# Mutating an antibody Fv against a TGS domain-containing protein

The target was a TGS domain-containing protein from unclassified Chloroflexota: MFEMIISVQLHTILQRQTPEGLVRAMEVSLSDGCTIADLIAHLGIKLSPDALLIAVNGRVADVHQPLSNGDHINLMPAISGG

The starting Fv, numbered sequentially along its heavy (H:) and light (L:) chains, was: VH: QVQLVQSGAEVKKPGSSVKVSCKASGGKSYIPYASWVRQAPGQGLEWMGWIYSSYGEANYAQKFQGRVIITADESSNTAYMELNSLKSEDTAVYYCAKMANLIRDLESGSLYYYIDIWGQGTMVTVSS VL: DIVLTQTPLSLPVSLGDQASISCRSSQSLLQSDGKNYLHWYLQKPGQSPKLLIYKASNRASGVPDRFSGSGSGTDFTLKISRVEAEDLGVYFCSQSTSEDGLTFGAGTKLELK

Every structure here, and every verdict on whether binding rose, fell or held, was computed rather than measured.

1. The first candidate had phenylalanine in place of H:Pro32, asparagine in place of H:Arg104 and serine in place of L:Asp33. It was predicted to bind far worse than the starting design, which remained the reference, the best design so far. H:Pro32 had rested against target Ile5, H:Arg104 had paired backbones with target Glu27, and L:Asp33 had only grazed the target. No reliable complex emerged, so the responsible mutation was unclear.

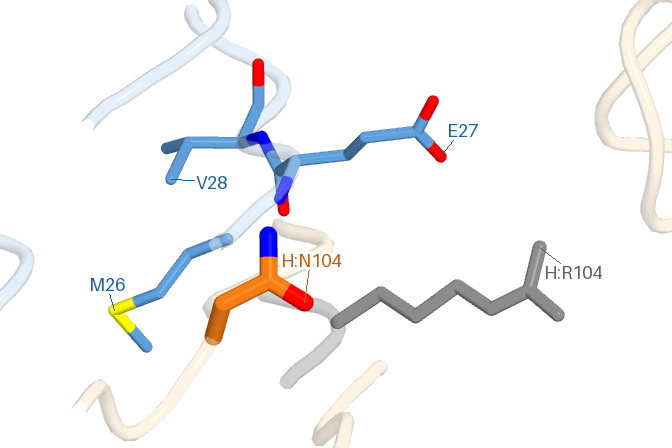
Asparagine in place of H:Arg104, overlaid on the reference pose near target Met26, Glu27 and Val28, with the old side chain gray, the new one orange and target residues blue. Throughout, dashed lines are the polar contacts of just the one model drawn; the text counts only contacts that most of the models share.

2. Tyrosine in place of H:Met99, isoleucine in place of H:Leu102 and aspartate in place of H:Ile103 were strongly disfavored by the calculation, which could not place the antibody with confidence. H:Ile103 had nestled among target Met26, Val28, His42 and Leu43. Burying a charge in that largely hydrophobic patch was a plausible cause, though it was not tested alone.

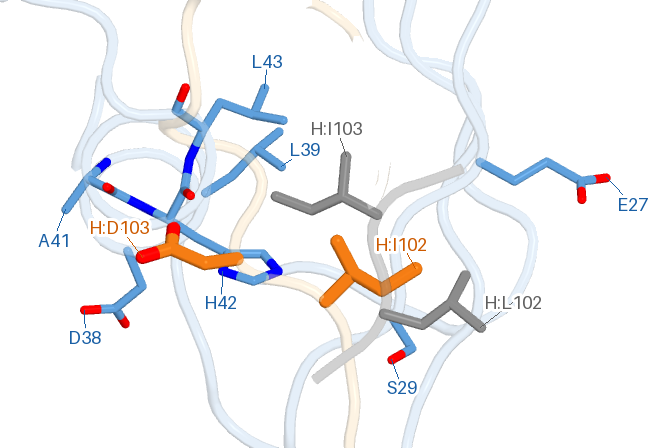
Aspartate at H:103 and isoleucine at H:102, overlaid on the reference pose near target Ser29, His42 and Leu43.

3. With arginine in place of H:Tyr30 and asparagine in place of H:Tyr52, the candidate was predicted to bind better and became the reference. Both tyrosines had only brushed the target. The arginine, in CDR-H1, hydrogen-bonded to the backbone of target Glu3 and lay against Asn69, while the asparagine skimmed target Glu27. H:Val2 also met target Met1. The contacts suggested that arginine's long, hydrogen-donating side chain helped, but the two mutations were not separated.

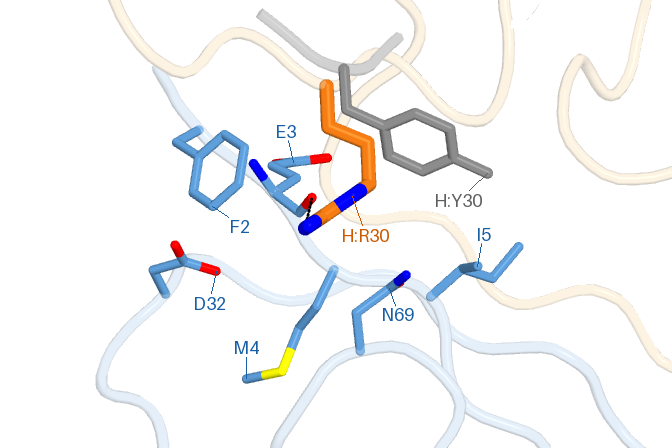
Arginine in place of H:Tyr30, with target Phe2, Glu3 and Asn69.

4. Asparagine in place of H:Asp105, in CDR-H3, left predicted binding about level, and the reference stood. The aspartate's salt bridge to target Arg24 gave way to contact with Val23, and H:Ile103 gained packing against target Met26. The salt bridge was apparently replaceable.

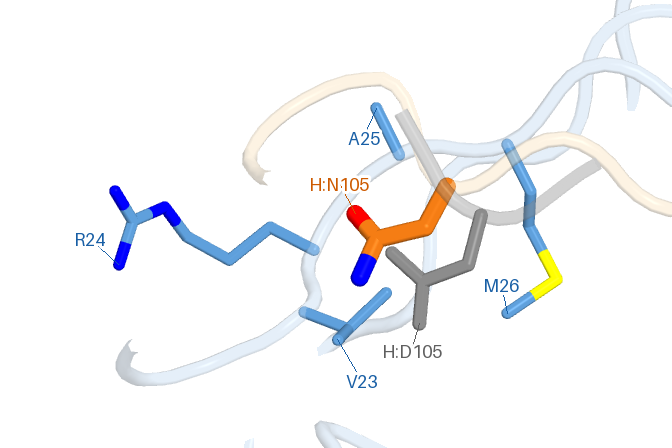
Asparagine in place of H:Asp105, with target Val23 through Met26.

5. Serine in place of H:Leu102, tyrosine in place of H:Asp105 and leucine in place of H:Glu107 were predicted to make binding far worse. In the reference, these positions respectively hydrogen-bonded to target Ser29, formed a salt bridge with Arg24 and grazed Ala25. Without a trustworthy model of the new complex, the loss could not be traced.

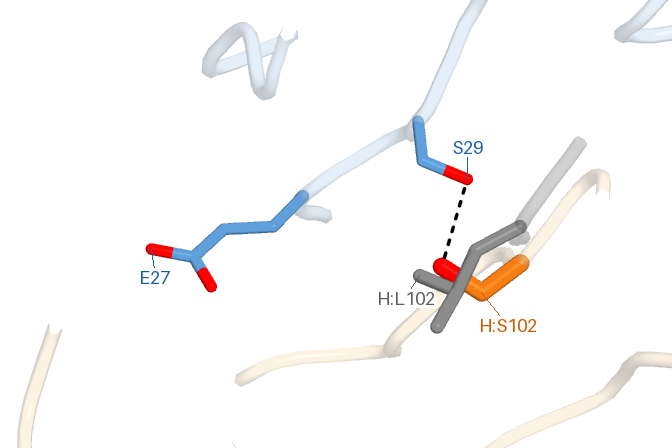
Serine in place of H:Leu102, with target Glu27 and Ser29.

6. Phenylalanine in place of H:Tyr55 made little difference to the calculation and was not kept. Either ring at this CDR-H2 position barely reached target Glu27, so the hydroxyl seemed to contribute little. A new backbone hydrogen bond between H:Asn101 and target Glu3 brought no evident benefit.

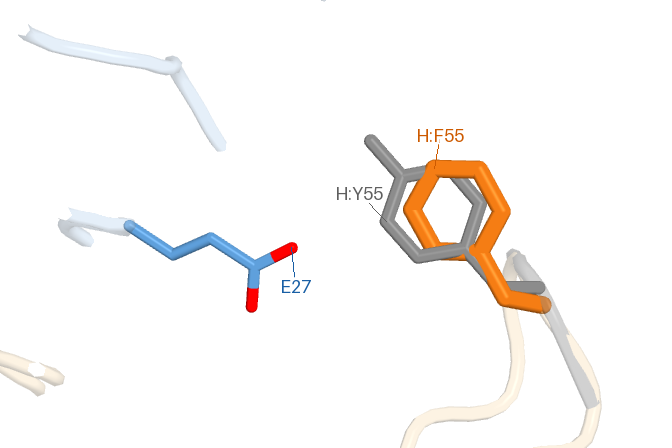
Phenylalanine in place of H:Tyr55, with target Glu27.

7. Leucine in place of H:Asp105 was favored by the calculation and carried forward. It gave up the salt bridge to target Arg24 and settled against Val23 and Met26. Nearby, H:Ile103 gained contact with target Met26, while H:Glu107 met target Val23 and hydrogen-bonded to the Arg24 backbone. Since asparagine had removed the same charge without benefit, the gain probably came from matching hydrophobic target residues with a hydrophobic side chain.

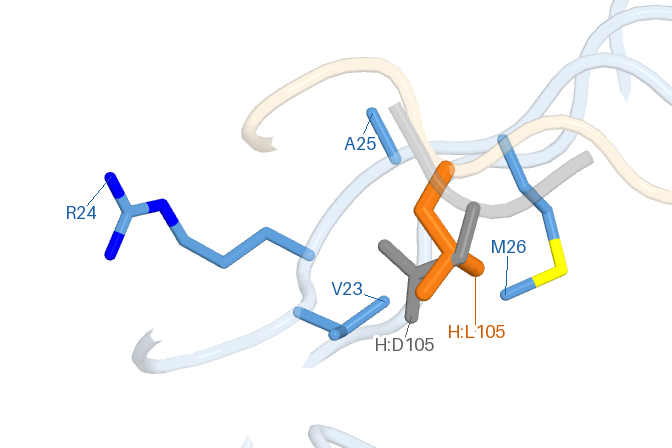
Leucine in place of H:Asp105, with target Val23 through Met26.

8. The candidate with methionine in place of L:Tyr37 was predicted to bind about as well as the reference, which was retained. Neither residue had a lasting target contact from this CDR-L1 position. Changes elsewhere may have cancelled out: H:Val2 and H:Ser29 met target Phe2 and H:Arg30 formed a salt bridge with target Asp32, while H:Ile103 and H:Glu107 lost contacts.

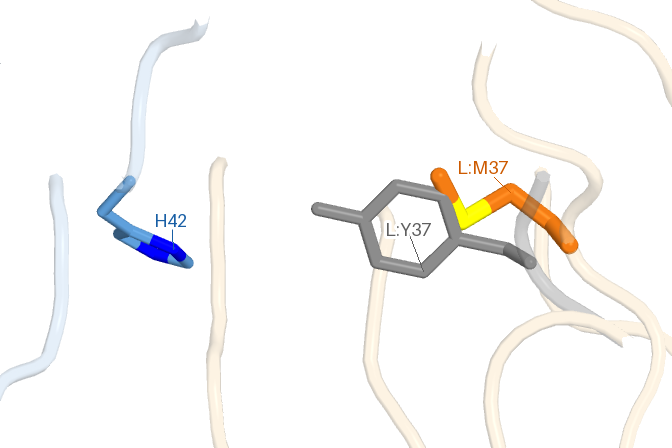
Methionine in place of L:Tyr37, with target His42.

9. Alanine in place of L:Leu102, in CDR-L3, was predicted to bind better and entered the reference. Neither side chain consistently touched the target. Elsewhere, H:Val2 took over from H:Lys28 against target Phe2, and H:Arg30 gained contact with target Met1 and a hydrogen bond to Asn69. The smaller residue may have let the antibody settle differently, but no direct contact explained the result.

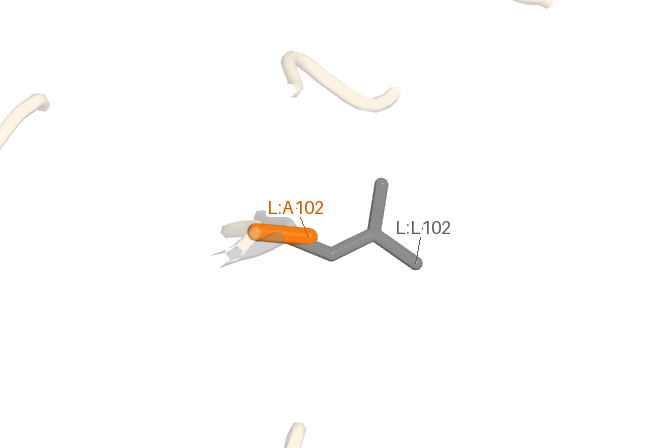
Alanine in place of L:Leu102, with no target residue near enough to draw.

10. Leucine in place of H:Asn52 was disfavored by the calculation and dropped. The asparagine's faint contact with target Glu27 disappeared, and H:Arg30 shifted from target Met1 to Phe2. A polar amide plausibly suited the neighboring carboxylate better than a hydrocarbon did.

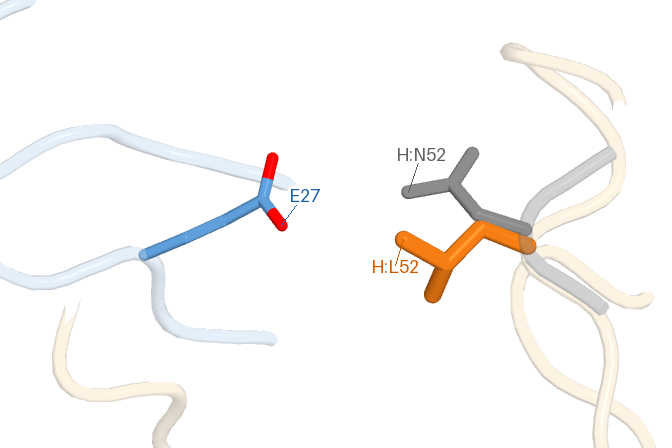
Leucine in place of H:Asn52, with target Glu27.

11. This candidate combined tryptophan in place of H:Tyr33, leucine in place of H:Met99 and valine in place of H:Leu102. It was predicted to bind worse. The tyrosine had pressed against target Ile5 and Glu27 and hydrogen-bonded to the latter, whereas tryptophan only skimmed them. Valine preserved the backbone bonds to target Ser29, and H:99 stayed marginal. Losing the tyrosine was thus the likeliest cause, although other contacts moved too: H:Asn101 lost its bond to target Ser29, and H:Arg104 gained a salt bridge to target Glu27.

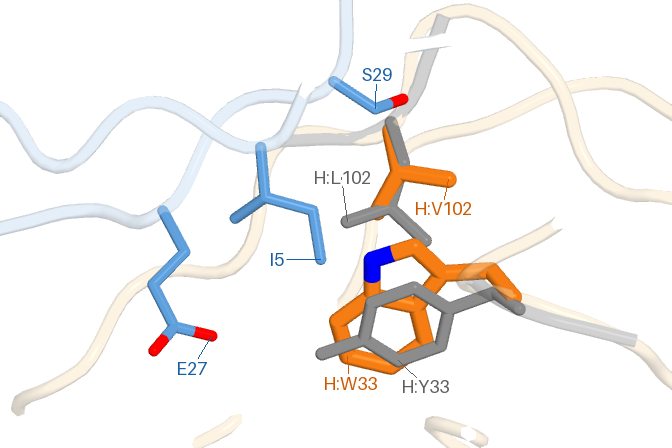
Valine at H:102 and tryptophan at H:33, with target Ile5, Glu27 and Ser29.

12. Threonine in place of H:Leu102, valine in place of H:Arg104 and arginine in place of L:Ser32 were heavily disfavored, with no dependable complex predicted. The heavy-chain positions had paired with the backbone of target Ser29 and Glu27, and the serine had sat against target Arg16. Repulsion between arginines was one possible explanation, and disturbed backbone pairing another.

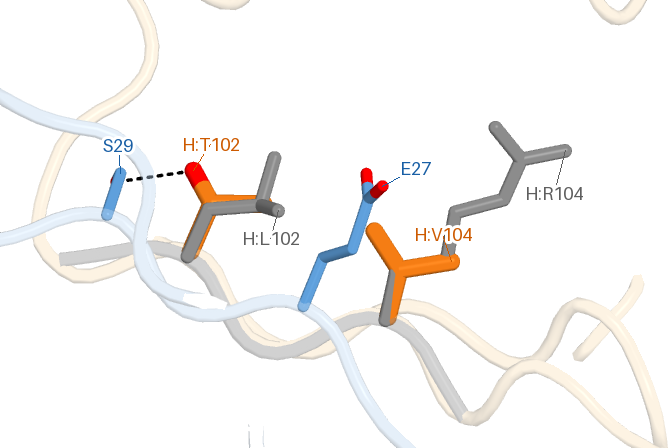
Threonine at H:102 and valine at H:104, with target Glu27 and Ser29.

13. Glutamate in place of H:Asn101, valine in place of H:Leu102 and threonine in place of H:Ser108 were together favored by the calculation, giving a new reference. H:101 lost its bond to target Ser29 but stayed against His42, now with a backbone hydrogen bond. Valine kept the bonds to target Ser29, and threonine the contact with Glu20. Farther away, H:Arg30 paired backbones with target Glu3 while losing its Met1 contact and Asn69 hydrogen bond, and H:Asn52 hydrogen-bonded to target Glu27. No single mutation could be credited.

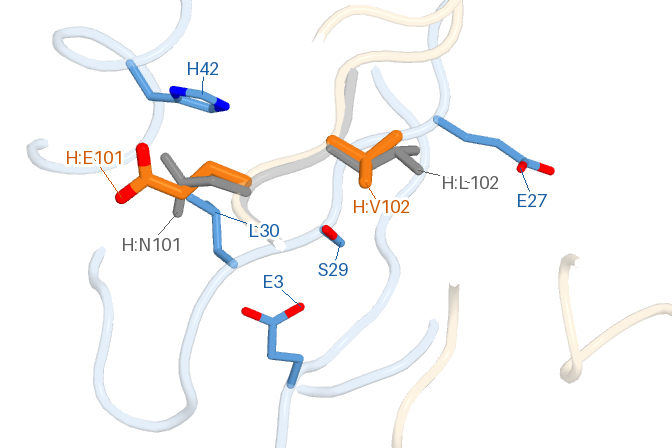
Glutamate at H:101 and valine at H:102, with target Glu27, Ser29 and His42.

14. With arginine in place of H:Tyr33, tyrosine in place of H:Ser54 and arginine in place of L:Ser32, predicted binding was far worse, and no convincing arrangement was found. H:Ser54 had barely reached target Ile5. Removing the tyrosine that bonded to target Glu27, or again placing a positive charge beside target Arg16, could have been responsible.

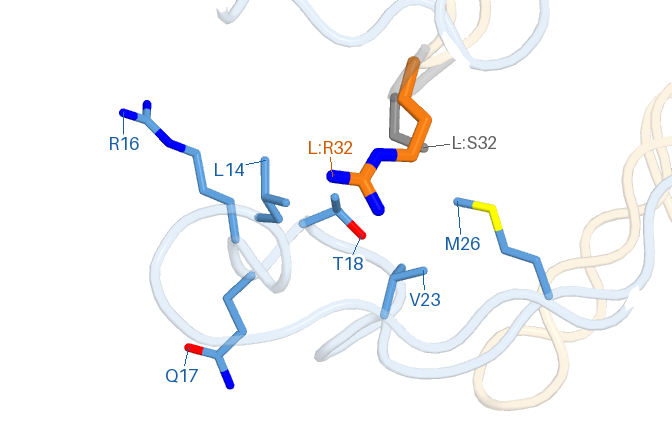
Arginine in place of L:Ser32, with target Arg16, Gln17 and Thr18.

15. Glutamine in place of H:Glu101 was roughly neutral in the calculation, so glutamate stayed. Both lay against target His42 and made a backbone hydrogen bond with it, suggesting that the charge mattered little. L:Asp33 lost contact with target Leu43 at no apparent cost.

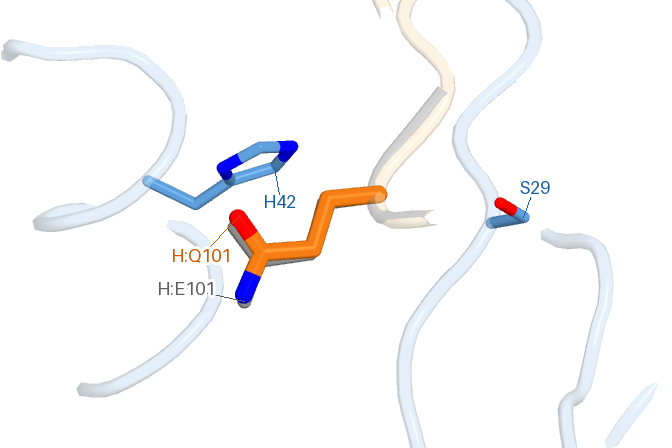
Glutamine in place of H:Glu101, with target Ser29 and His42.

16. A candidate with arginine in place of H:Ile103 and phenylalanine in place of H:Glu107 was predicted to bind far worse and could not be positioned reliably. The isoleucine had leaned on target His42 and Leu43. The glutamate had formed a salt bridge with target Arg24 and hydrogen bonds to the Arg24 and Ala25 backbone. Both mutations looked mismatched, one bringing charge to a hydrophobic contact and the other removing a polar anchor.

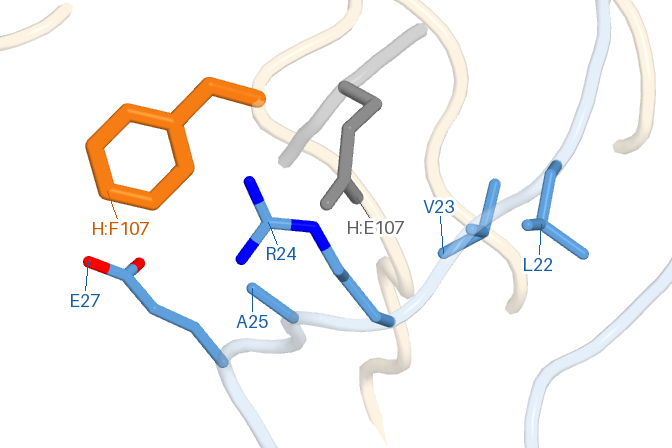
Phenylalanine in place of H:Glu107, overlaid on the reference pose near target Val23, Arg24 and Ala25.

17. Methionine in place of both H:Arg104 and H:Leu105, with valine in place of L:Tyr37, was strongly disfavored by the calculation. The antibody docked differently. H:104 abandoned its backbone pairing and salt bridge with target Glu27 for Ile13, Leu14 and Gln15, while H:105 moved from target Val23 and Met26 to Leu22. L:37 lost its faint touch on target His42. The arginine may have helped hold the loop in register.

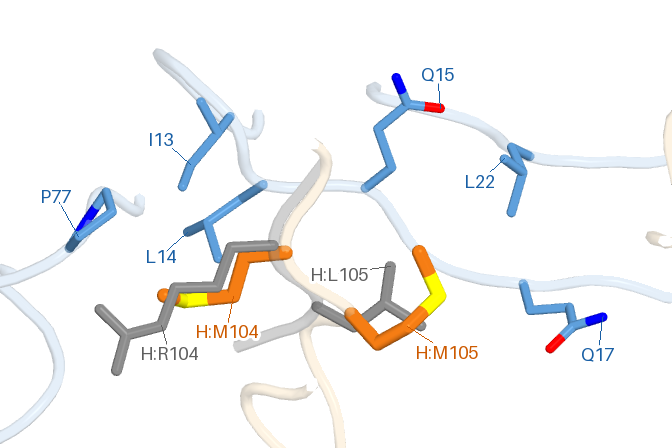
Methionines at H:104 and H:105, with the reference overlaid on the candidate's pose near target Ile13, Leu14, Gln15 and Leu22.

The best design was candidate 13, predicted to bind far better than the start: VH: QVQLVQSGAEVKKPGSSVKVSCKASGGKSRIPYASWVRQAPGQGLEWMGWINSSYGEANYAQKFQGRVIITADESSNTAYMELNSLKSEDTAVYYCAKMAEVIRLLETGSLYYYIDIWGQGTMVTVSS VL: DIVLTQTPLSLPVSLGDQASISCRSSQSLLQSDGKNYLHWYLQKPGQSPKLLIYKASNRASGVPDRFSGSGSGTDFTLKISRVEAEDLGVYFCSQSTSEDGATFGAGTKLELK

Its confidently modelled complex carried the new residues H:Arg30, H:Asn52, H:Glu101, H:Val102, H:Leu105, H:Thr108 and L:Ala102.

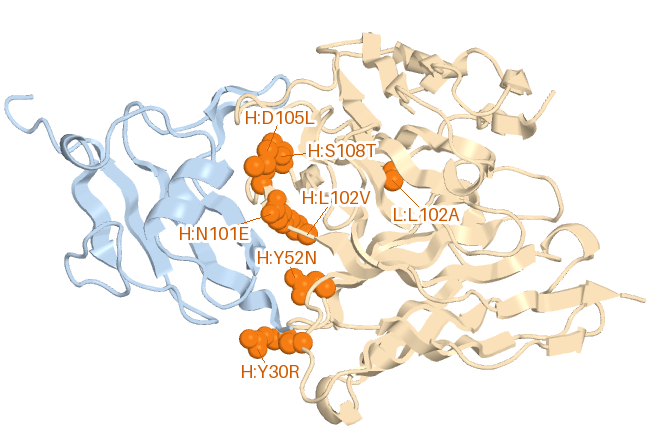
The final complex, with the target pale blue, the binder pale orange and side chains that differ from the start as orange spheres.

The predictions favored a CDR-H3 running along a target strand, with H:102, H:104 and H:106 pairing backbones with target Ser29, Glu27 and Ala25. Leucine or valine preserved that pairing at H:102. Hydrophobic side chains suited H:103, against target His42 and Leu43, and H:105, where leucine against target Val23 and Met26 gave a gain on its own. At H:101, glutamate and glutamine served about equally.

Around this core, the favored design supplied polar partners: H:Tyr33, H:Asn52 and H:Arg104 for target Glu27, H:Glu107 for target Arg24, and H:Arg30 and H:Lys98 for target Glu3. Alanine at L:102 seemed to help indirectly. The calculations argued against leucine at H:52. Less certainly, because these mutations came only in combinations, they also argued against a charge at H:103, arginine at L:32, and replacing H:Tyr33, H:Arg104 or H:Glu107.